# A nanobody against a Marinimicrobia cohesin domain-containing protein

The surface covered by this nanobody was a stretch of β-strands and neighboring loops, bearing a mixture of aromatic, aliphatic and charged side chains. It belonged to a cohesin domain-containing protein from a Marinimicrobia bacterium, and the sequence used may represent only one domain. All structures and outcomes here were computational predictions rather than experimental measurements.

Target sequence: MGCGFQEKDINDEFDNPLGNIDSDCGLPAMIFKPSTHYLVPNEEFSAPLFLSDSLESDQLYGGFRATVFFDPNVLDLRDVRSSQFNENVNSMFFVDSSESGRIEIVGVFIDQVNLGAQGSNNVELAEFDFKVIGEGNDTLRLSRTFVEDCQTVSEGCELVDPDDNIIEIKSYTDAIIRAN

Starting nanobody: DVQLVESGGGLVNPGGSLRLSCAASGRPIITLVMGWFRQAPGKEREFVVAILANGRTKDAVSLEGRFTISRDNAKNTVYLQINSLRPEDTAVYYCASRELFRAGSTDYEESYDYWGQGTLVTVSS

Here is the predicted structure of the unmutated complex.
């Protein structure tokens, strides 16, 4: 068989494929912080995701979506939690992890007087709890279409104001995973 | 996919009131924007009212606040309360839904992905 099949190097695809090149493209930003995790096999850890905006911003936020990709051979998702969006705050928090290596989360404030999280320096949106199940490099990659010169197009990660108007995410910071 | 089934239409007298229901399935309505549209005979379909996931509402200014949307998340159902009915309110009323995170105004029918089959409201003299 004249097989043109070649095994792709999966480490290159998951080894922070965008290199965080759009992490300093202005605000608001959706960021993993800390952005690098040094781990060993069987270790459990949490990766917090934040909304970051200017301290001078008056922007109100009514909700968000985040879609995160990871290598399911390296990490096992154990839970996704949120302090901003839960049953004790009049809000909705939705998680879909049914597709291996892909996590979609949605957080929305529910019917309070003109609700939205006021923009601040860093607002925690969610925490992703993982267990390391394999060795190698990985990235918790926020879904977006790569463009040059800070022209990233949101695709699966969104912010909205309380009136359901889209707010453009300027910068993204993926989490880099080094499991050795 | 989302599936929408309207009910509660019928014949009513002018000045009366009516409540329409829209039962949704496939996804929780708290993950959707839900709206009501209507189409009178010989006219284009027009926006009536919508409810956002956060519970805020947007209504058509021309309808003078006579139309109120509400929802019951436990029953996955939205309601349209129509008050002070007039003969010009005679129309087929449609329930529609769309994703929360879409560009475009919630009063534009082109931004809605899923539609019910409609329920007829007739206001007689």
């Amino acid at each position: 068989m004249g097989c043109g099949f070649q095994e792709k190097d999966i480490n290159d695809e998951f080894d922070n494929p965008l290199g965080n090149i759009d992490s300093d493209c202005g605000l608001p930003a959706m960021i993993f912080k800390p952005s690098t995790h040094y781990l060993v096999p069987n270790e459990e850890f949490s990766a917090p995701l934040f909304l970051s905006d200017s301290l001078e911003s008056d922007q109100l936020y009514g909700g968000f979506r985040a879609t995160v990709f990871f290598d399911p051979n390296v990490l096992d998702l154990r839970d996704v939690r949120s302090s901003q969006f839960n049953e004790n705050v009049n809000s909705m928090f939705f998680v879909d992890s049914s597709e291996s290596g892909r996590i979609e989360i949605v957080g929305v404030f529910i019917d309070q007087v003109n609700l939205g999280a006021q923009g601040s320096n860093n607002v925690e949106l969610a925490e992703f709890d993982f267990k390391v199940i394999g060795e190698g490099n990985d990235t918790l990659r926020l879904s977006r279409t790569f463009v040059e010169d800070c022209q990233t197009v949101s695709e699966g990660c969104e912010l909205v104001d309380p009136d359901d108007n889209i707010i453009e995410i300027k910068s993204y910071t993926d989490a880099i995973i080094r499991a050795n | 996919d989302v599936q929408l089934v309207e009910s509660g239409g019928g014949l009513v007298n002018p000045g009366g009131s009516l409540r329409l229901s829209c039962a949704a399935s496939g996804r929780p309505i708290i993950t959707l924007v839900m709206g009501w549209f209507r189409q009178a005979p010989g006219k284009e379909r027009e926006f009536v009212v919508a409810i956002l996931a956060n519970g805020r509402t947007k209504d058509a200014v021309s309808l003078e606040g006579r139309f109120t949307i509400s929802r019951d998340n436990a029953k996955n159902t939205v309601y349209l309360q129509i008050n002070s009915l007039r003969p010009e309110d005679t129309a087929v009323y449609y329930c529609a839904s769309r994703e929360l995170f879409r560009a475009g105004s919630t009063d534009y029918e082109e931004s809605y992905d899923y539609w019910g089959q409609g329920t007829l409201v007739t206001v007689s003299s």

Residues are numbered sequentially along each chain, not by an antibody scheme. Each candidate was made from the best design so far, the incumbent, and compared with it. All substitutions were in the nanobody.

## The CDR2 and CDR3 loops

The first candidate, L52N in CDR2, ranked lower than the starting design. It exchanged a hydrophobic leucine for a polar amide, but neither molecule could be placed reliably on the target, so no particular contact could be blamed.

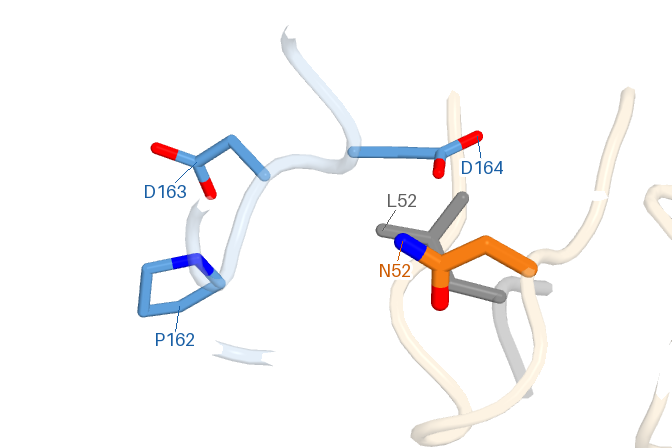
The L52N substitution near target Pro162, Asp163 and Asp164, with the old side chain in gray, the new one in orange and target residues in blue. Throughout, dashed lines are the polar contacts of just the one model drawn; some don't hold up in repeat predictions, and the text doesn't count them.

A53P in CDR2, combined with R102K in CDR3, was disfavored by the calculation. Proline restricts the backbone and removes its amide hydrogen, while lysine keeps arginine's charge on a smaller group. The binding mode remained uncertain, and the two effects could not be separated.

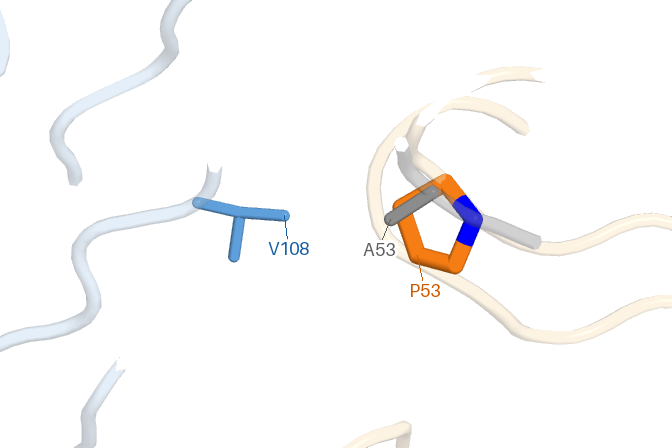
The A53P substitution beside target Val108.

With R98Y and F101R together in CDR3, the modelled interaction got weaker. One position traded a positive charge for an aromatic ring and the other did the reverse. Again there was no dependable pose from which to read a cause.

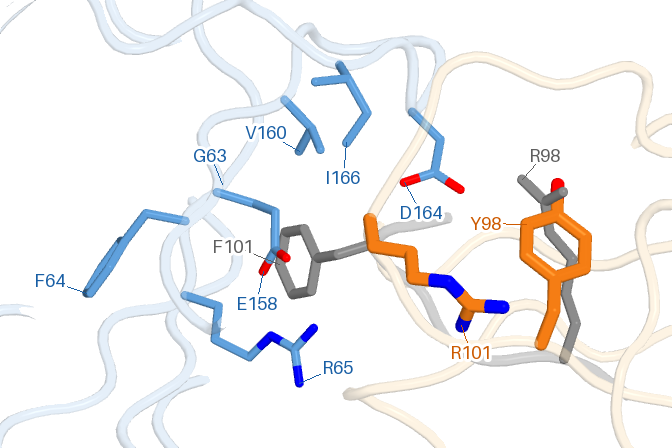
R98Y and F101R, shown with target residues including Phe64, Arg65, Glu158, Val160 and Asp164.

A103S, also in CDR3, left the ranking essentially unchanged. The added hydroxyl brought no apparent benefit and did not settle the nanobody's placement, so the starting design stayed the incumbent.

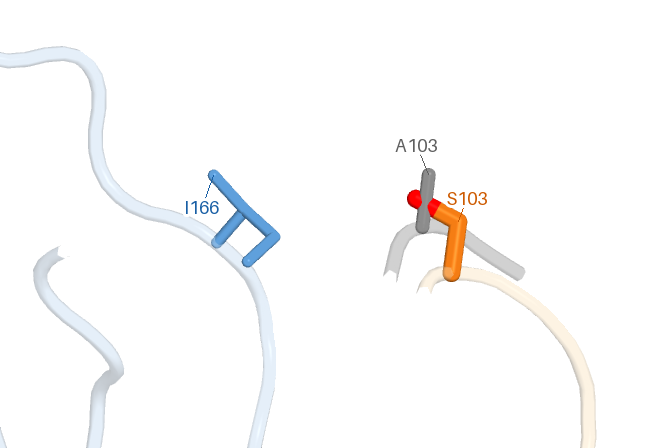
The A103S substitution near target Ile166.

The calculation disfavored R56P in CDR2. Losing a long, positive side chain or constraining the loop could each have mattered, but the pose was too uncertain to tell.

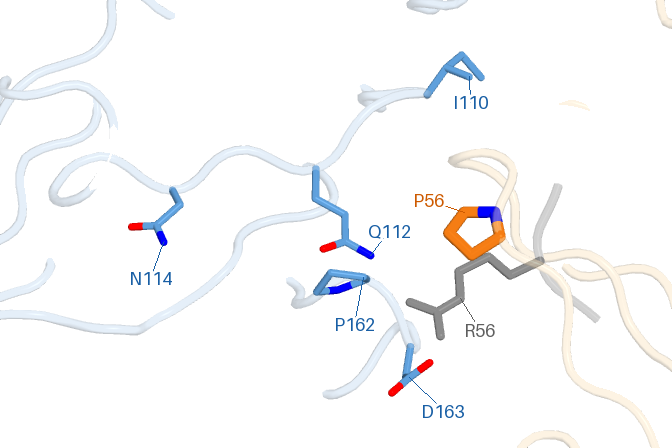
The R56P substitution, with target Ile110, Pro162 and Asp163 among the residues drawn.

T106N in CDR3 ranked higher and became the incumbent. The nanobody now adopted a well-defined position on the target, although its new Asn106 made no consistent contact there. The benefit may have been indirect, perhaps because replacing a β-branched threonine let the loop take a more suitable shape.

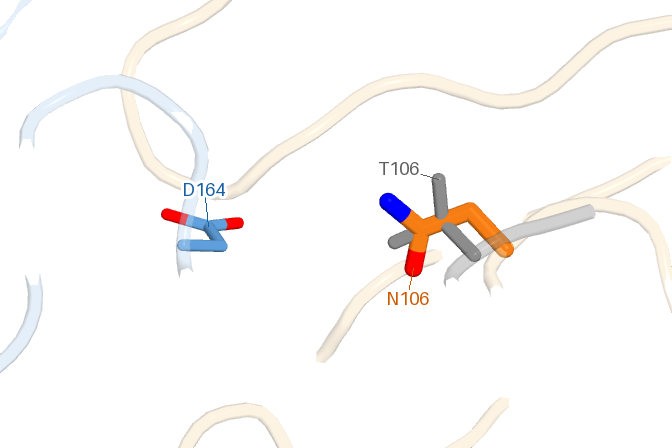
The T106N substitution near target Asp164.

## The target's acidic loop and Arg65

Against this incumbent, L52H weakened the modelled interaction. The nanobody's Leu52 had rested against target Asp163 and Asp164, and with histidine the complex could no longer be placed with confidence. Both asparagine and histidine had now fared worse here, suggesting that leucine's shape and nonpolar surface fitted this spot even though its neighbors were acidic.

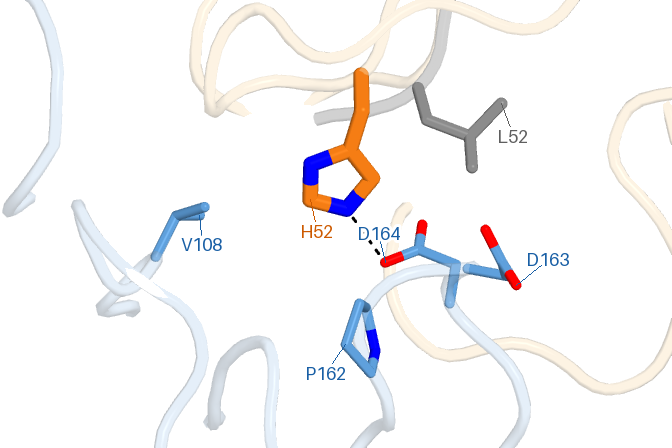
The L52H substitution among target Val108, Pro162, Asp163 and Asp164.

The candidate carrying R56L and F101Y ranked far lower. In the incumbent, Arg56 had formed a salt bridge with target Asp163, while Phe101 had lain against target Phe64, Arg65, Val106, Glu158 and Val160. Leucine removed the charge needed for that bridge, tyrosine added a hydroxyl to a closely surrounded ring, and the defined pose was lost. Either substitution, or both, could have been responsible.

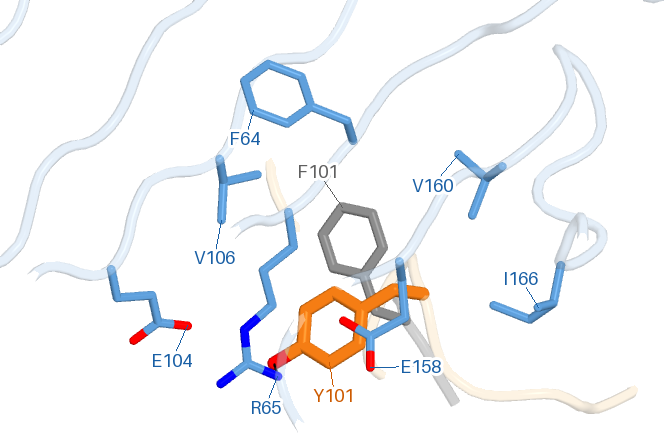
The F101Y substitution, with target residues including Phe64, Arg65, Val106, Glu158 and Val160.

E99D in CDR3 was favored by the calculation and was carried forward alongside T106N. The nanobody's Glu99 had found no steady partner, whereas Asp99 formed a salt bridge with target Arg65. Because the charge was unchanged, the likely advantage was geometric: a side chain shorter by one methylene may have held its carboxylate in a better place. In CDR2, Arg56 also gained a hydrogen bond to the backbone of target Pro162.

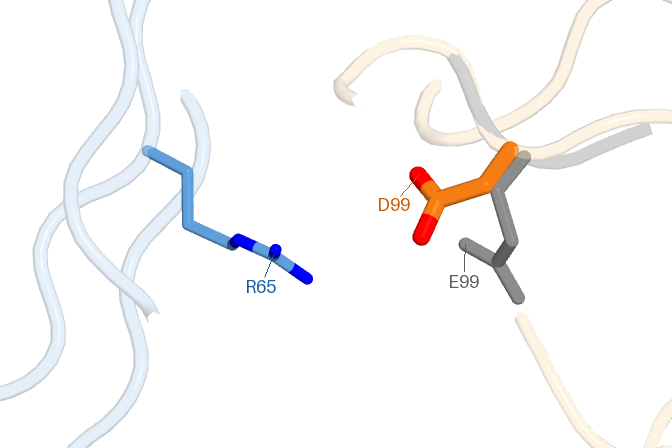
The E99D substitution beside target Arg65.

N54I in CDR2 ranked lower than the updated incumbent. The nanobody's Asn54 had hydrogen-bonded to the backbone of target Pro162. Isoleucine, whose side chain cannot do so, instead pressed against target Gly62, Val108 and Pro162, and the hydrogen bond from Arg56 to Pro162 disappeared too. In this background, the new packing apparently did not make up for the lost polar contacts.

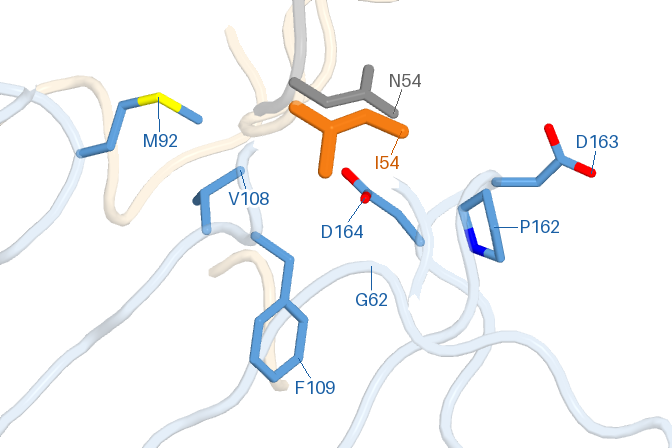
The N54I substitution, with target Gly62, Val108 and Pro162 among the surrounding residues.

## The strand surface beneath CDR3

Pairing F101V with N106Y made the modelled interaction much weaker. The nanobody's Phe101 had spanned the strand surface from target Phe64 and Arg65 to Val160, while its Asn106 had only grazed target Asp163. The candidate had no reliable pose. Shrinking such a well-connected residue was a plausible cause, but the pair also removed the asparagine that had helped earlier, so the blame could not be assigned.

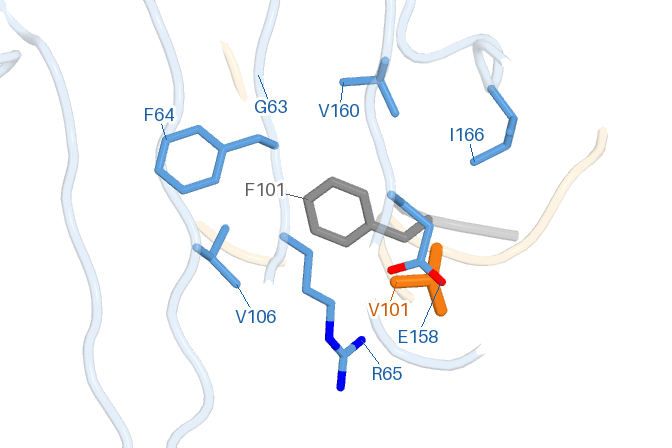
The F101V substitution, shown with target residues including Phe64, Arg65, Val106 and Val160.

F101M alone was strongly disfavored. Methionine is hydrophobic and fairly large, but it is flexible and lacks a flat face. The pose became uncertain once it replaced the ring that had contacted target Phe64, Arg65, Val106, Glu158 and Val160, which suggested that hydrophobicity was not enough.

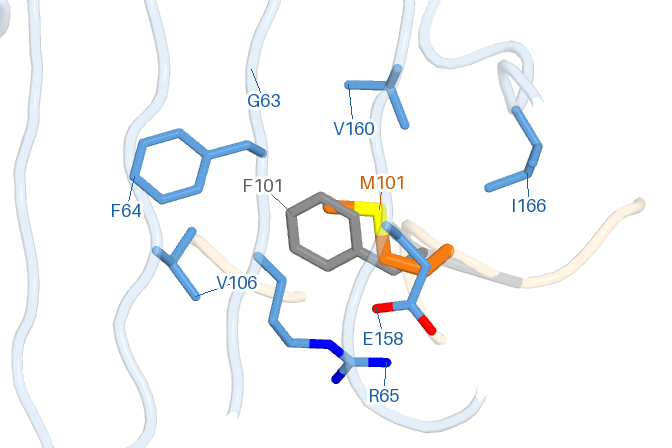
The F101M substitution near target Phe64, Arg65, Val106, Glu158 and Val160.

F101L likewise ranked far lower, and it too left the nanobody without a settled position. Leucine's branched side chain probably could not cover the same strand residues. A rigid phenyl ring can lie against both nonpolar side chains and the hydrocarbon portions of arginine and glutamate, which may explain its fit to this mixed patch.

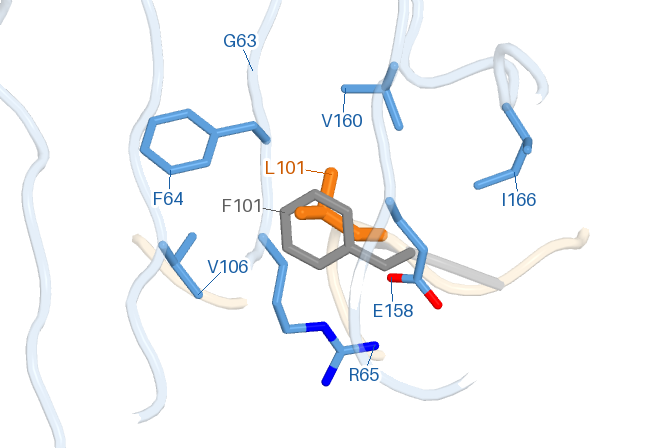
The F101L substitution, with target Phe64, Arg65, Val106 and Val160 among the residues drawn.

## Around the target's Pro162, Asp164 and Ile166

V33S in CDR1, together with A103G in CDR3, made the modelled interaction much stronger. This candidate became the incumbent, retaining T106N and E99D. The contacts did not explain the gain: nanobody position 33 only brushed target Asp164 before and after, as did position 103 with target Ile166. Serine may be a better neighbor for a carboxylate than valine, and glycine may have given CDR3 more freedom to settle. Neither substitution was tested alone, so the credit belonged to the pair.

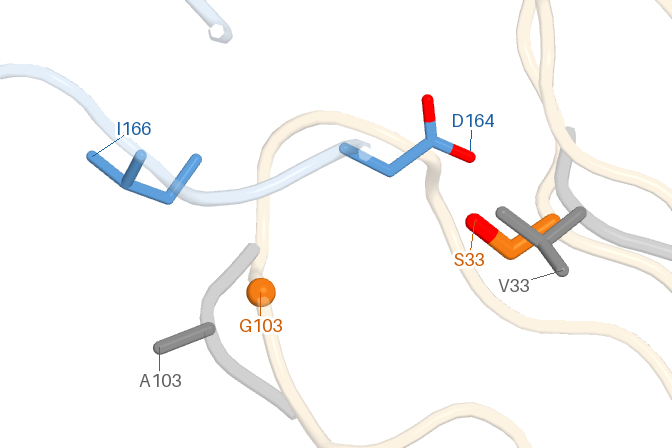
V33S and A103G, shown with target Asp164 and Ile166.

N54I combined with R56D ranked about level with that incumbent and was not kept. Both CDR2 hydrogen bonds to the backbone of target Pro162 were lost, as was the salt bridge to Asp163. The nanobody's Ile54 lay against target Gly62 and Pro162, and its Asp56 had no lasting partner. Meanwhile, in CDR1, Ile30 gained contact with target Ser91 and Ser33 formed a hydrogen bond to target Asp164, which may have compensated. N54I alone had been disfavored in an earlier incumbent, so the value of the CDR2 polar contacts seemed to depend on context.

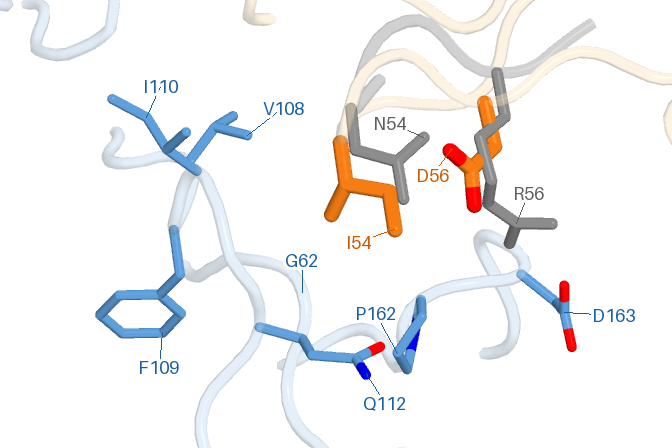
N54I and R56D, with target residues including Gly62, Val108, Pro162 and Asp163.

## Phe64, Arg65 and the neighboring strands

F101V, this time by itself, ranked far lower. The ring's packing against target Phe64, Arg65, Val106, Glu158 and Val160 again gave way to an uncertain pose. Valine was therefore damaging without N106Y and even in the improved background, presumably because it was too small to cover the patch.

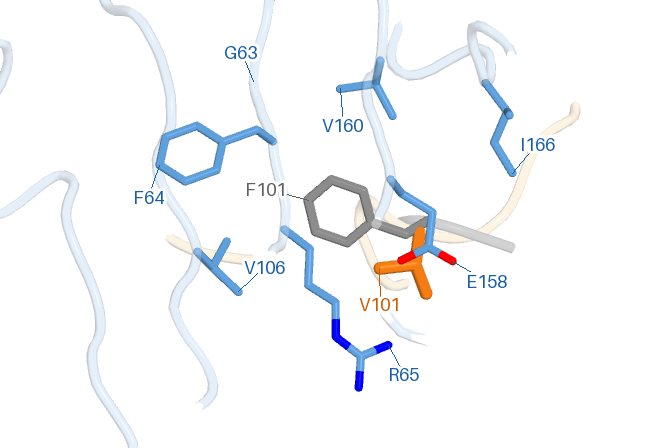
The F101V substitution over target Phe64, Arg65, Val106, Glu158 and Val160.

The calculation strongly disfavored D99Q. Neutral Gln99 lost the salt bridge to target Arg65 and made no regular contact in its place. The nanobody's Phe101 picked up contact with target Gly63, but its Ile30 came away from target Phe93 and its Leu100 from target Asp164, suggesting a wider shift. Since aspartate had outranked both glutamate and glutamine, this position appeared to need a short reach as well as a negative charge.

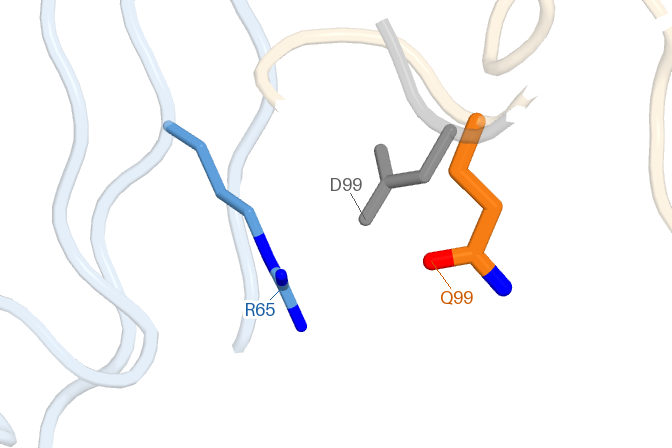
The D99Q substitution beside target Arg65.

## What the target wants from a binder

The best design overall carried V33S, E99D, A103G and T106N. It ranked far higher than the start and had a confidently predicted interface.

Final nanobody: DVQLVESGGGLVNPGGSLRLSCAASGRPIITLSMGWFRQAPGKEREFVVAILANGRTKDAVSLEGRFTISRDNAKNTVYLQINSLRPEDTAVYYCASRDLFRGGSNDYEESYDYWGQGTLVTVSS

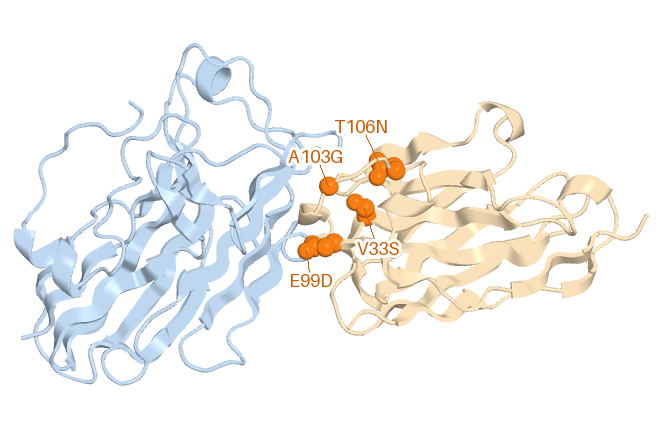
The final complex, with the target in pale blue, the nanobody in pale orange and the side chains that differ from the start as orange spheres.

The predictions most clearly favored phenylalanine at nanobody position 101, on the patch formed by target Phe64, Arg65, Val106, Glu158 and Val160. Valine, leucine and methionine each caused a large drop, while arginine and tyrosine appeared only in disfavored pairs. Close by, target Arg65 was best matched by aspartate at nanobody position 99.

Along the target's acidic loop, the predictions favored leucine at nanobody position 52 over asparagine or histidine. Leu52 and Leu100 both rested against target Asp164. The nanobody's Ala53 touched target Val108 and hydrogen-bonded to Asp164 through its backbone. Asn54 and Arg56 bonded to the backbone of target Pro162, with Arg56 also pairing with Asp163. These two were reasonable defaults, although one joint replacement was tolerated.

CDR1 supplied further nonpolar packing, with Pro28, Ile30 and Thr31 together covering target Met92, Phe93, Phe94 and Val106. Its Arg27 formed a salt bridge with target Glu104, despite lying near the like-charged Arg65. None of these nanobody positions was varied, so their best side chains remained unknown.

Where direct contact was slight, the predictions favored asparagine at nanobody position 106 and the combination of Ser33 with Gly103. Above all, they favored keeping Phe101 and Asp99, and avoiding an aliphatic replacement for the ring or a longer or neutral side chain opposite target Arg65.